The nanobody covered a helical stretch rich in aromatic and amide side chains, together with the neighboring loops and part of a strand, on a bacterial C-methyltransferase domain-containing protein. All structures were computed, and every effect on binding is a prediction drawn from them, not a measurement.

Target sequence: MANVSRLMYSRFQETLHYYHYTKDLLTAYLIKLYQQGEKTINIYGTGQLAEITYYAGIGTPLKLNAIISDDPSKEKFLGQQTISIENFLSQYSNYHNLSNQKIIILSTNNPERLTKEINKYKNISKNIKIINIESVLKTIT

Starting nanobody: EVQLVESGGGLVQAGESLRLSCAASGSISSAFTMGWYRQPPGKQREGVAAIWNGGNTGYAESVKGRFAISKANAKNTVYLQMNSLRPEDTAVYYCKVTRGSKSYWGQGTQVTVSS

Backbone model:
Amino acid sequence: MANVSRLMYSRFQETLHYYHYTKDLLTAYLIKLYQQGEKTINIYGTGQLAEITYYAGIGTPLKLNAIISDDPSKEKFLGQQTISIENFLSQYSNYHNLSNQKIIILSTNNPERLTKEINKYKNISKNIKIINIESVLKTIT
Amino acid sequence: EVQLVESGGGLVQAGESLRLSCAASGSISSAFTMGWYRQPPGKQREGVAAIWNGGNTGYAESVKGRFAISKANAKNTVYLQMNSLRPEDTAVYYCKVTRGSKSYWGQGTQVTVSS
Repeated sequence: MANVSRLMYSRFQETLHYYHYTKDLLTAYLIKLYQQGEKTINIYGTGQLAEITYYAGIGTPLKLNAIISDDPSKEKFLGQQTISIENFLSQYSNYHNLSNQKIIILSTNNPERLTKEINKYKNISKNIKIINIESVLKTIT
Repeated sequence: EVQLVESGGGLVQAGESLRLSCAASGSISSAFTMGWYRQPPGKQREGVAAIWNGGNTGYAESVKGRFAISKANAKNTVYLQMNSLRPEDTAVYYCKVTRGSKSYWGQGTQVTVSS
């Protein structure tokens, strides 16, 4: 019993260290994004990495526009309404003055489905930049 | 659930202005976009203007510079200011709200621009 409790405590401490370490790294990355001229971000995903990314963004001047989810059971995330990929993309596709506006999507999930859906909207796809958060973390660690 | 009621349509002369309103009966504070579409006679419904949650706006090229979209969150209302109206702006105008995986439409308001 003492060994199990010690293992659970140790894994809890590792989870807390991962969370805080990852949040601090992402905050620094997002501050750099802001310094490069970006004003708004979108988050794809509703898991732990999405939560960490959300709170990292709160520590920056960046504004969150949308939380994009493919999971219909996740209508809300962190008190925010989520939006489907389809509804997110369709709102931009009909308005040409947005063709010059860069759209930043921080992907915390595998971006494969997001990329497939974006490719259906060729009039805006060149203005959408997907940043894979796991790749960012690998690069700066 | 959101119910939408448009108002402010009517008959006007070319060059005049109209202001459309779309009042929502439910909370729209978490809506991703609110916007206006129109269906000209004998044509398909087309996007006119939208305002996103973060305040960005978008317009169809044919109305850019003449129309302005705005919202009043405290009133659950989105507005479309239509200036320098042309006969080709004649259409039924529909309000649309997108929230999550759902979109909500109003019943429409007729705008007719003569001569």

At the outset, binder Phe32 in CDR1 lay against target Asn65, Ala66, Ile83, Phe88, Gln91 and Tyr92, while binder Trp52 in CDR2 met target Tyr92, Tyr95 and Leu98. Each step mutated the parent sequence, meaning the best nanobody up to that point. Residues are numbered sequentially along each chain, not by an antibody scheme.

Step 1 combined N56T and G58V in CDR2, where Asn56 had rested on target Gln101 and Gly58 had grazed target Tyr95. Predicted binding was reduced. The variant could not be placed reliably on the target. Two β-branched side chains may have crowded the interface, but their effects could not be separated.

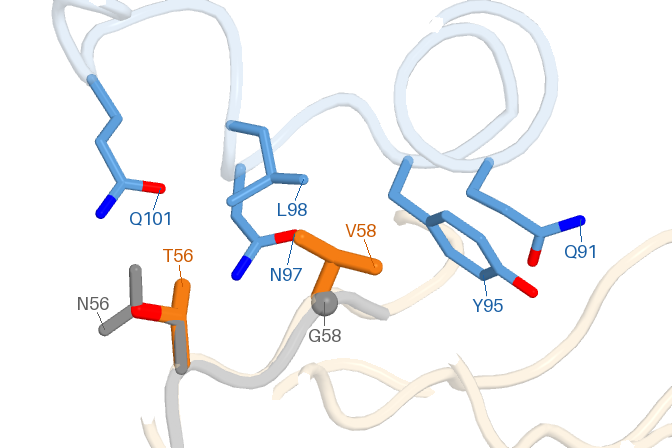
G58V and N56T overlaid on the parent's pose, with old side chains in gray, new ones in orange and target Gln91, Tyr95, Asn97, Leu98 and Gln101 in blue. In every panel, a dashed line is a polar contact in that particular model; only those that persist from model to model count as bonds in the text.

Step 2 introduced G54W at a CDR2 glycine in marginal contact with target Asn65. The mutation was predicted to be harmful. No dependable complex emerged, perhaps because the loop could not accommodate an indole ring or needed the backbone freedom of glycine.

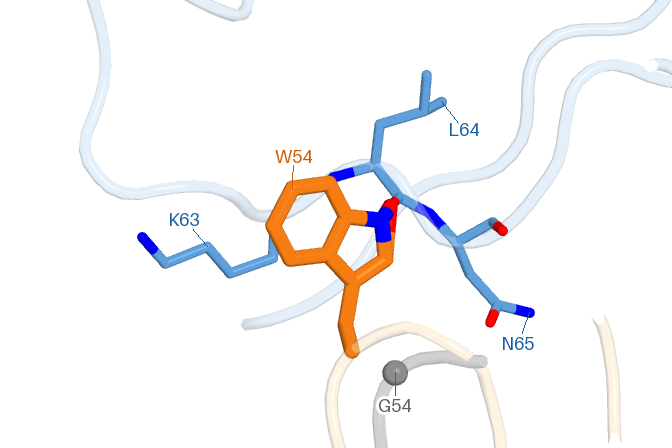
G54W beside target Lys63, Leu64 and Asn65.

In step 3, N56D replaced the amide lying against target Gln101 with a carboxylate. Predicted binding improved, and the mutation entered the parent sequence. Asp56 now rested on target Thr40 and formed a hydrogen bond with it. A carboxylate is a good acceptor for a threonine hydroxyl, which may explain the gain.

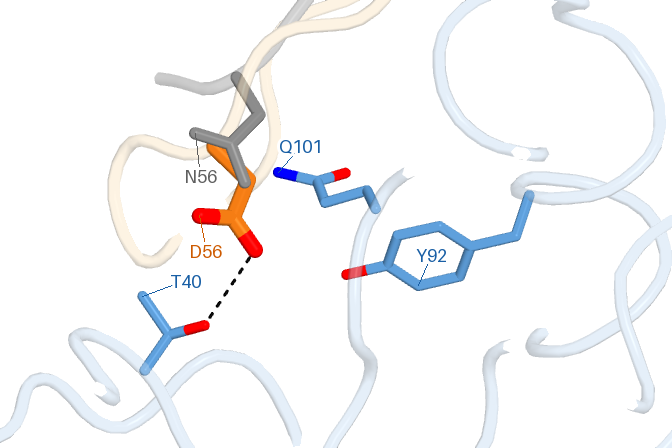
N56D with target Thr40, Tyr92 and Gln101.

Step 4 made G58K, at a glycine that now just reached target Leu98. Predicted binding was greatly reduced, and the placement of the nanobody became uncertain. A long, charged side chain probably fitted poorly beside the leucine.

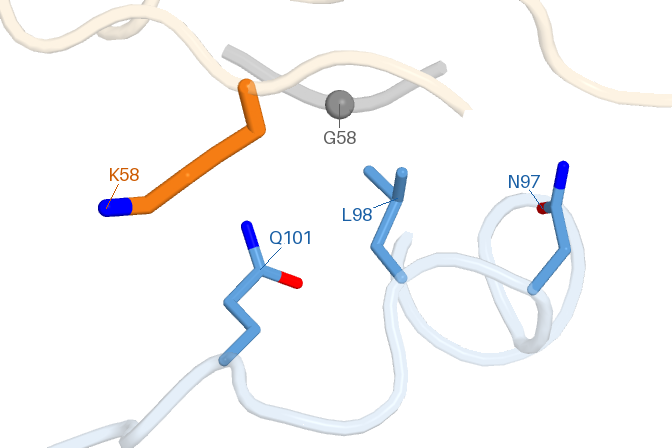
G58K near target Asn97, Leu98 and Gln101.

Step 5 tested G54T, where the glycine backbone was now hydrogen-bonded to target Asn65. This was predicted to be very harmful. As with tryptophan, no reliable binding mode was found, suggesting that even a modest side chain disturbed the loop's approach.

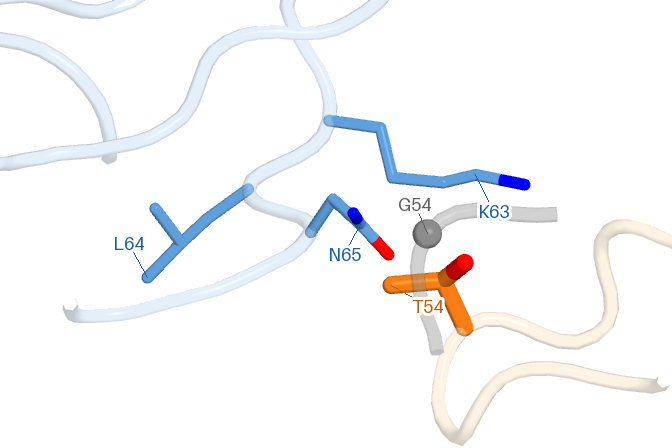
G54T beside target Lys63, Leu64 and Asn65.

Step 6 placed G100Y in CDR3, where glycine had skimmed target Gln81, Thr82, Ile83 and Asn87. Predicted binding was reduced. The tyrosine settled against Gln81, but binder Phe32 lost contact with target Tyr92, so a peripheral contact may have come at the cost of a central one.

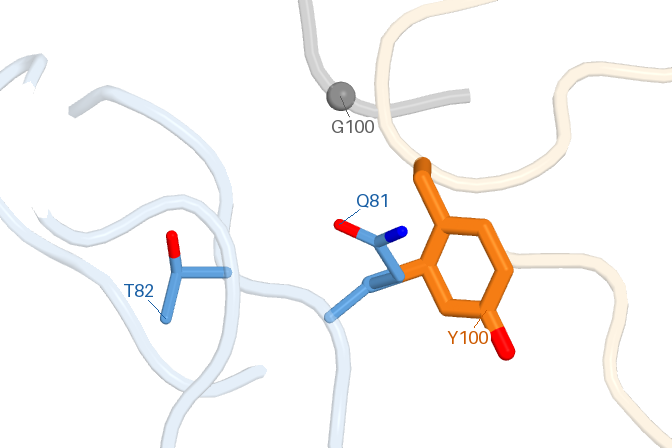
G100Y with target Gln81 and Thr82.

Step 7 paired T33V in CDR1 with G58S. Thr33 had leaned on target Gln91, and Gly58 had only brushed target Leu98. Predicted binding improved greatly, and both mutations were carried forward. Val33 contacted target Tyr95 as well as Gln91, Ser58 sat against Leu98, and the backbone of binder Gly47 gained a hydrogen bond to target Asn97. Exchanging a hydroxyl for a methyl plausibly suited the tyrosine ring, and serine may have filled a small gap, although neither mutation was tested alone.

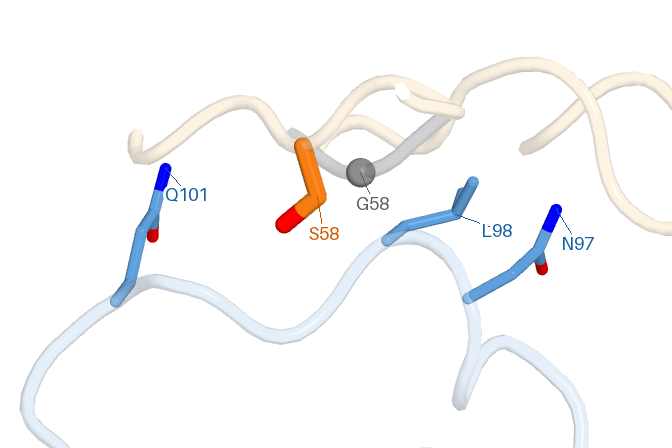
G58S near target Asn97, Leu98 and Gln101.

Step 8 combined G35L and Y59L, at residues in slight contact with target Tyr95 and Leu98, respectively. The pair was predicted to be very harmful and gave no trustworthy complex. Crowding at position 35 or loss of the ring at position 59 could have been responsible.

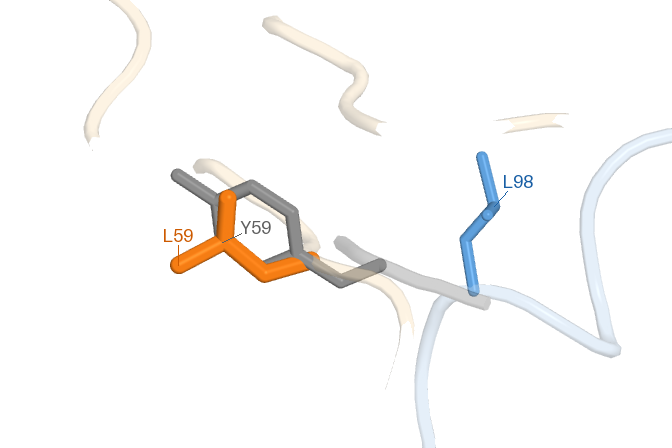
Y59L next to target Leu98.

In step 9, W52F altered the ring that spanned target Gln91, Tyr92 and Tyr95. Predicted binding was sharply reduced. Phenylalanine retained only Tyr92, apparently being too small to bridge all three. Binder Ser58 gained a hydrogen bond to the Tyr95 backbone, while the bond from binder Gly47 to target Asn97 disappeared.

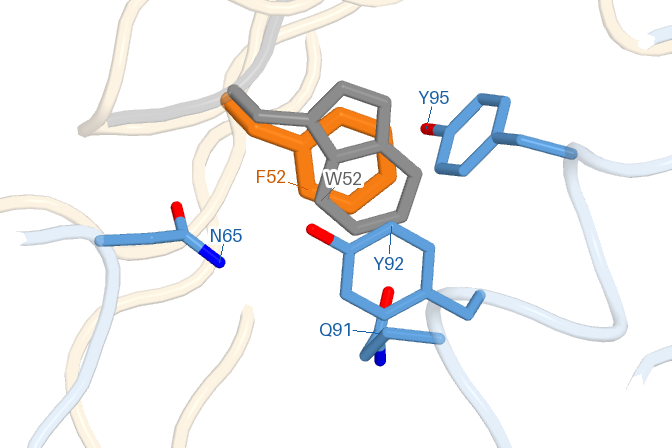
W52F among target Asn65, Gln91, Tyr92 and Tyr95.

Step 10 introduced T98H in CDR3, where threonine had both touched and hydrogen-bonded to target Gln91. The mutation was predicted to be helpful and joined the parent sequence. His98 preserved both interactions and also reached target Asn87. The imidazole probably covered more of the helix while still offering a polar partner to the glutamine.

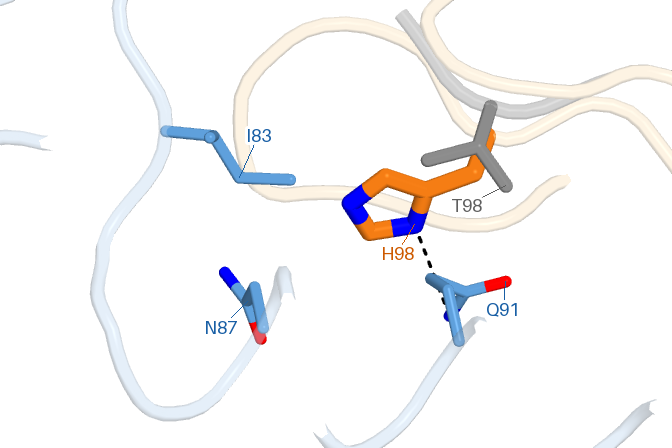
T98H with target Ile83, Asn87 and Gln91.

Step 11, S58M, lengthened the side chain resting on target Leu98. A large reduction in predicted binding followed. Methionine contacted target Tyr92, Tyr95 and Leu98, but binder Val33 lost its hold on Tyr95. Despite its wider reach, the longer chain may have disrupted the existing fit.

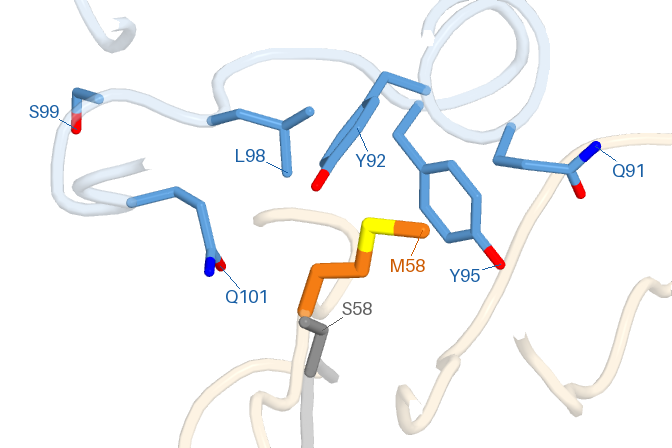
S58M amid target Gln91, Tyr92, Tyr95, Leu98, Ser99 and Gln101.

Step 12 applied D56Y to the aspartate hydrogen-bonded to target Thr40. It was predicted to be strongly harmful. Tyrosine lay against target Gln101 instead, a contact that seemingly could not make up for the polar link to Thr40.

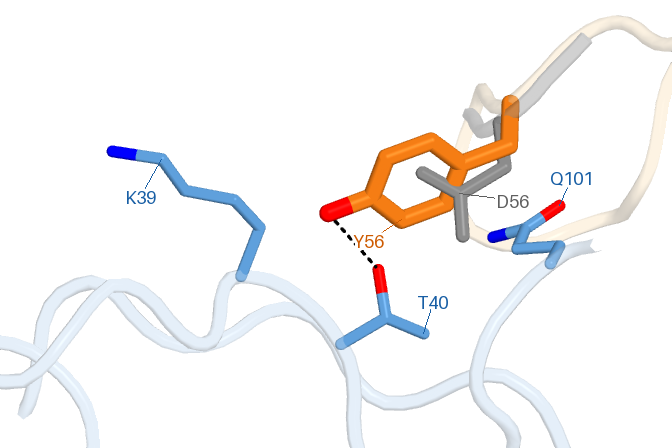
D56Y with target Lys39, Thr40 and Gln101.

Step 13 made W52F in the parent sequence carrying His98, with tryptophan still covering target Gln91, Tyr92 and Tyr95. Predicted binding was reduced. Phe52 again kept only Tyr92, binder Val33 parted from Tyr95, and binder His98 lost its hydrogen bond to Gln91. The indole therefore appeared to support neighboring contacts as well as its own.

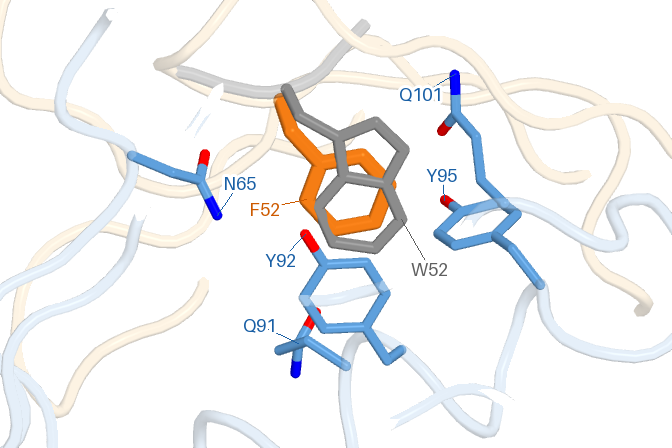
W52F with target Asn65, Gln91, Tyr92, Tyr95 and Gln101.

In step 14, A50R replaced a CDR2 methyl group that sat on target Tyr95. The mutation was predicted to be harmful. Arginine hydrogen-bonded to the backbone of target Gln91 and reached target Leu98, but binder Val33 and Trp52 both lost Tyr95. Its bulk likely broke up the nonpolar cluster around that ring.

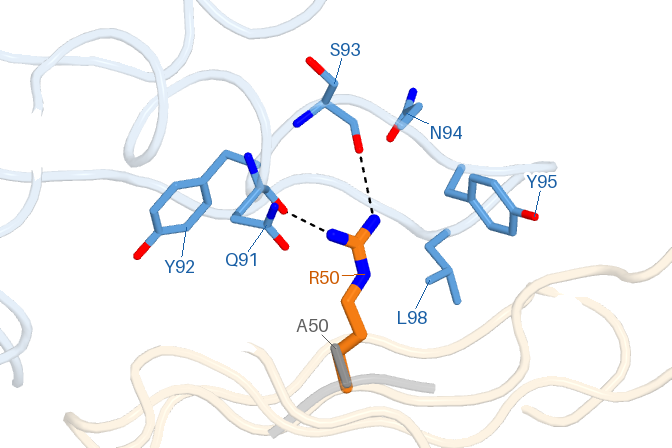
A50R facing target Gln91 through Tyr95 and Leu98.

Step 15 tested F32L, at a ring then touching target Ala66, Ile83, Phe88, Gln91 and Tyr92. Predicted binding was essentially unchanged, and the parent sequence kept phenylalanine. Leucine retained Ile83, Phe88 and Gln91, while binder Lys96 lost a hydrogen bond to Gln91. An aliphatic side chain apparently sufficed for this largely hydrophobic patch.

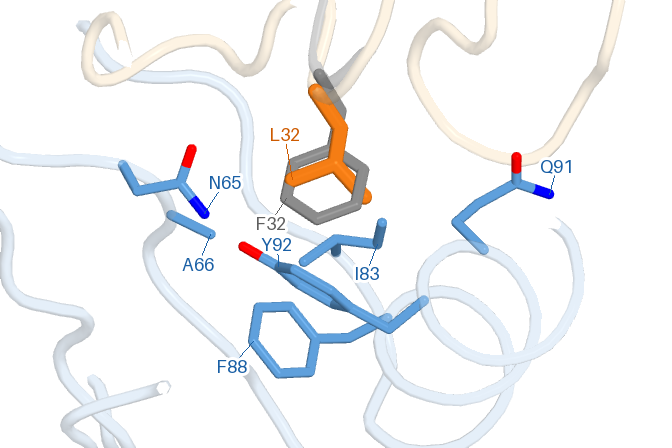
F32L among target Asn65, Ala66, Ile83, Phe88, Gln91 and Tyr92.

Step 16 made S103M at a CDR3 serine hydrogen-bonded to target Gln91. Predicted binding was markedly reduced. Methionine scarcely reached Gln91, and binder His98 also lost its hydrogen bond to that residue. A new bond from the backbone of binder Gly100 to target Gln81 seemingly did not offset those losses.

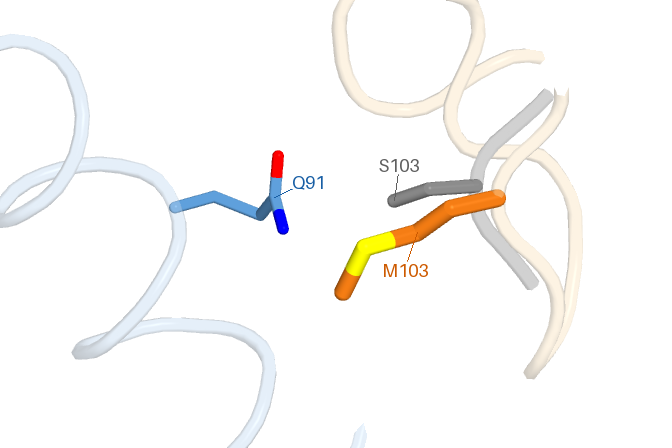
S103M beside target Gln91.

Step 17, W52E, put a carboxylate in place of the indole lying across target Gln91, Tyr92 and Tyr95. This was predicted to be very harmful, and the complex could not be modeled with confidence. Glutamate presumably lacked the broad nonpolar face that suited the two tyrosines.

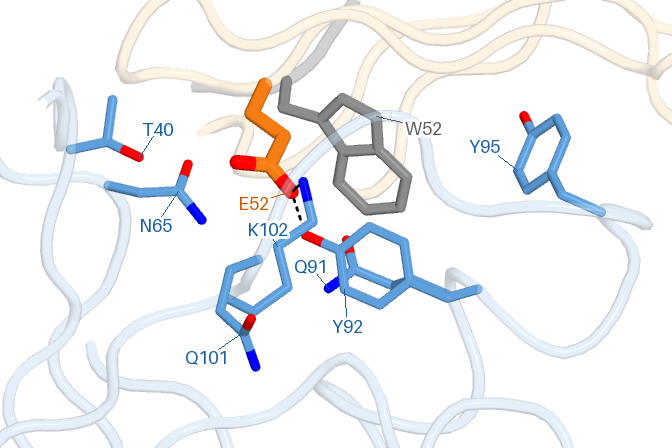
W52E with target residues including Asn65, Gln91, Tyr92 and Tyr95.

Step 18 combined N53D and G100L. Asn53 in CDR2 had hydrogen-bonded to target Asn65 through both backbone and side chain, and Gly100 had lightly touched target Gln81. Predicted binding was greatly reduced, with no reliable placement. Aspartate lacks the donor group of asparagine and may have broken the link to the Asn65 backbone, but the leucine could also have contributed.

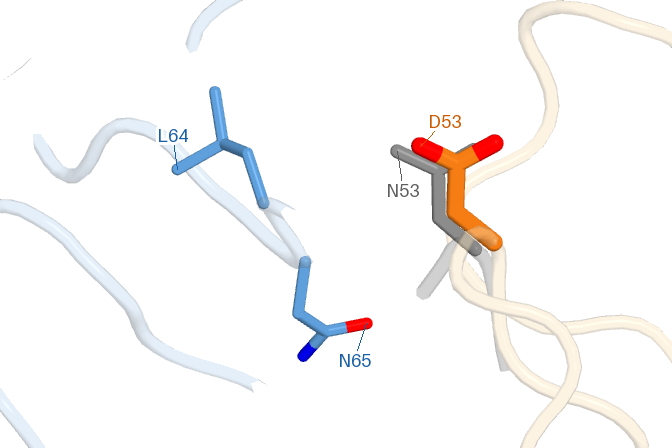
N53D overlaid on the parent's pose, with target Leu64 and Asn65.

The best design was the parent sequence established in step 10. It carried T33V, N56D, G58S and T98H, and its predicted binding was greatly improved over that of the starting nanobody.

Final nanobody: EVQLVESGGGLVQAGESLRLSCAASGSISSAFVMGWYRQPPGKQREGVAAIWNGGDTSYAESVKGRFAISKANAKNTVYLQMNSLRPEDTAVYYCKVHRGSKSYWGQGTQVTVSS

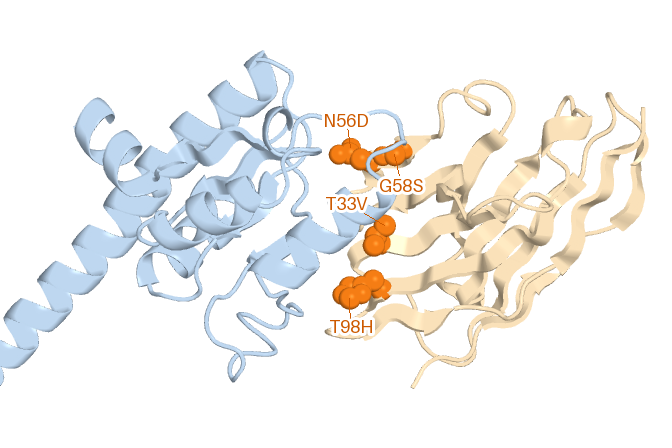
The final complex, with the target in pale blue, the binder in pale orange and side chains that differ from the start as orange spheres.

Overall, the predictions favored a close nonpolar fit around target Tyr92 and Tyr95, built from a large indole at binder position 52, a small alanine at 50 and a valine at 33, with phenylalanine or leucine at 32 covering target Ile83 and Phe88. They also favored polar partners for target Gln91, supplied by binder Lys96, His98 and Ser103. Along the target loops, the preferred binder residues were Asn53 and Gly54 against Asn65, Asp56 against Thr40, and a compact Ser58 against Leu98, although the benefit of Ser58 was seen only together with Val33. Binder Tyr37 added contacts with target Asn94 and Tyr95, and the backbone of binder Tyr59 bonded to target Ser99.

The predictions disfavored shrinking binder Trp52, adding a side chain at 54, and placing long or bulky residues at 50, 56, 58, 100 or 103. New contacts were of little use when they came at the expense of those already made with target Gln91, Tyr92 and Tyr95.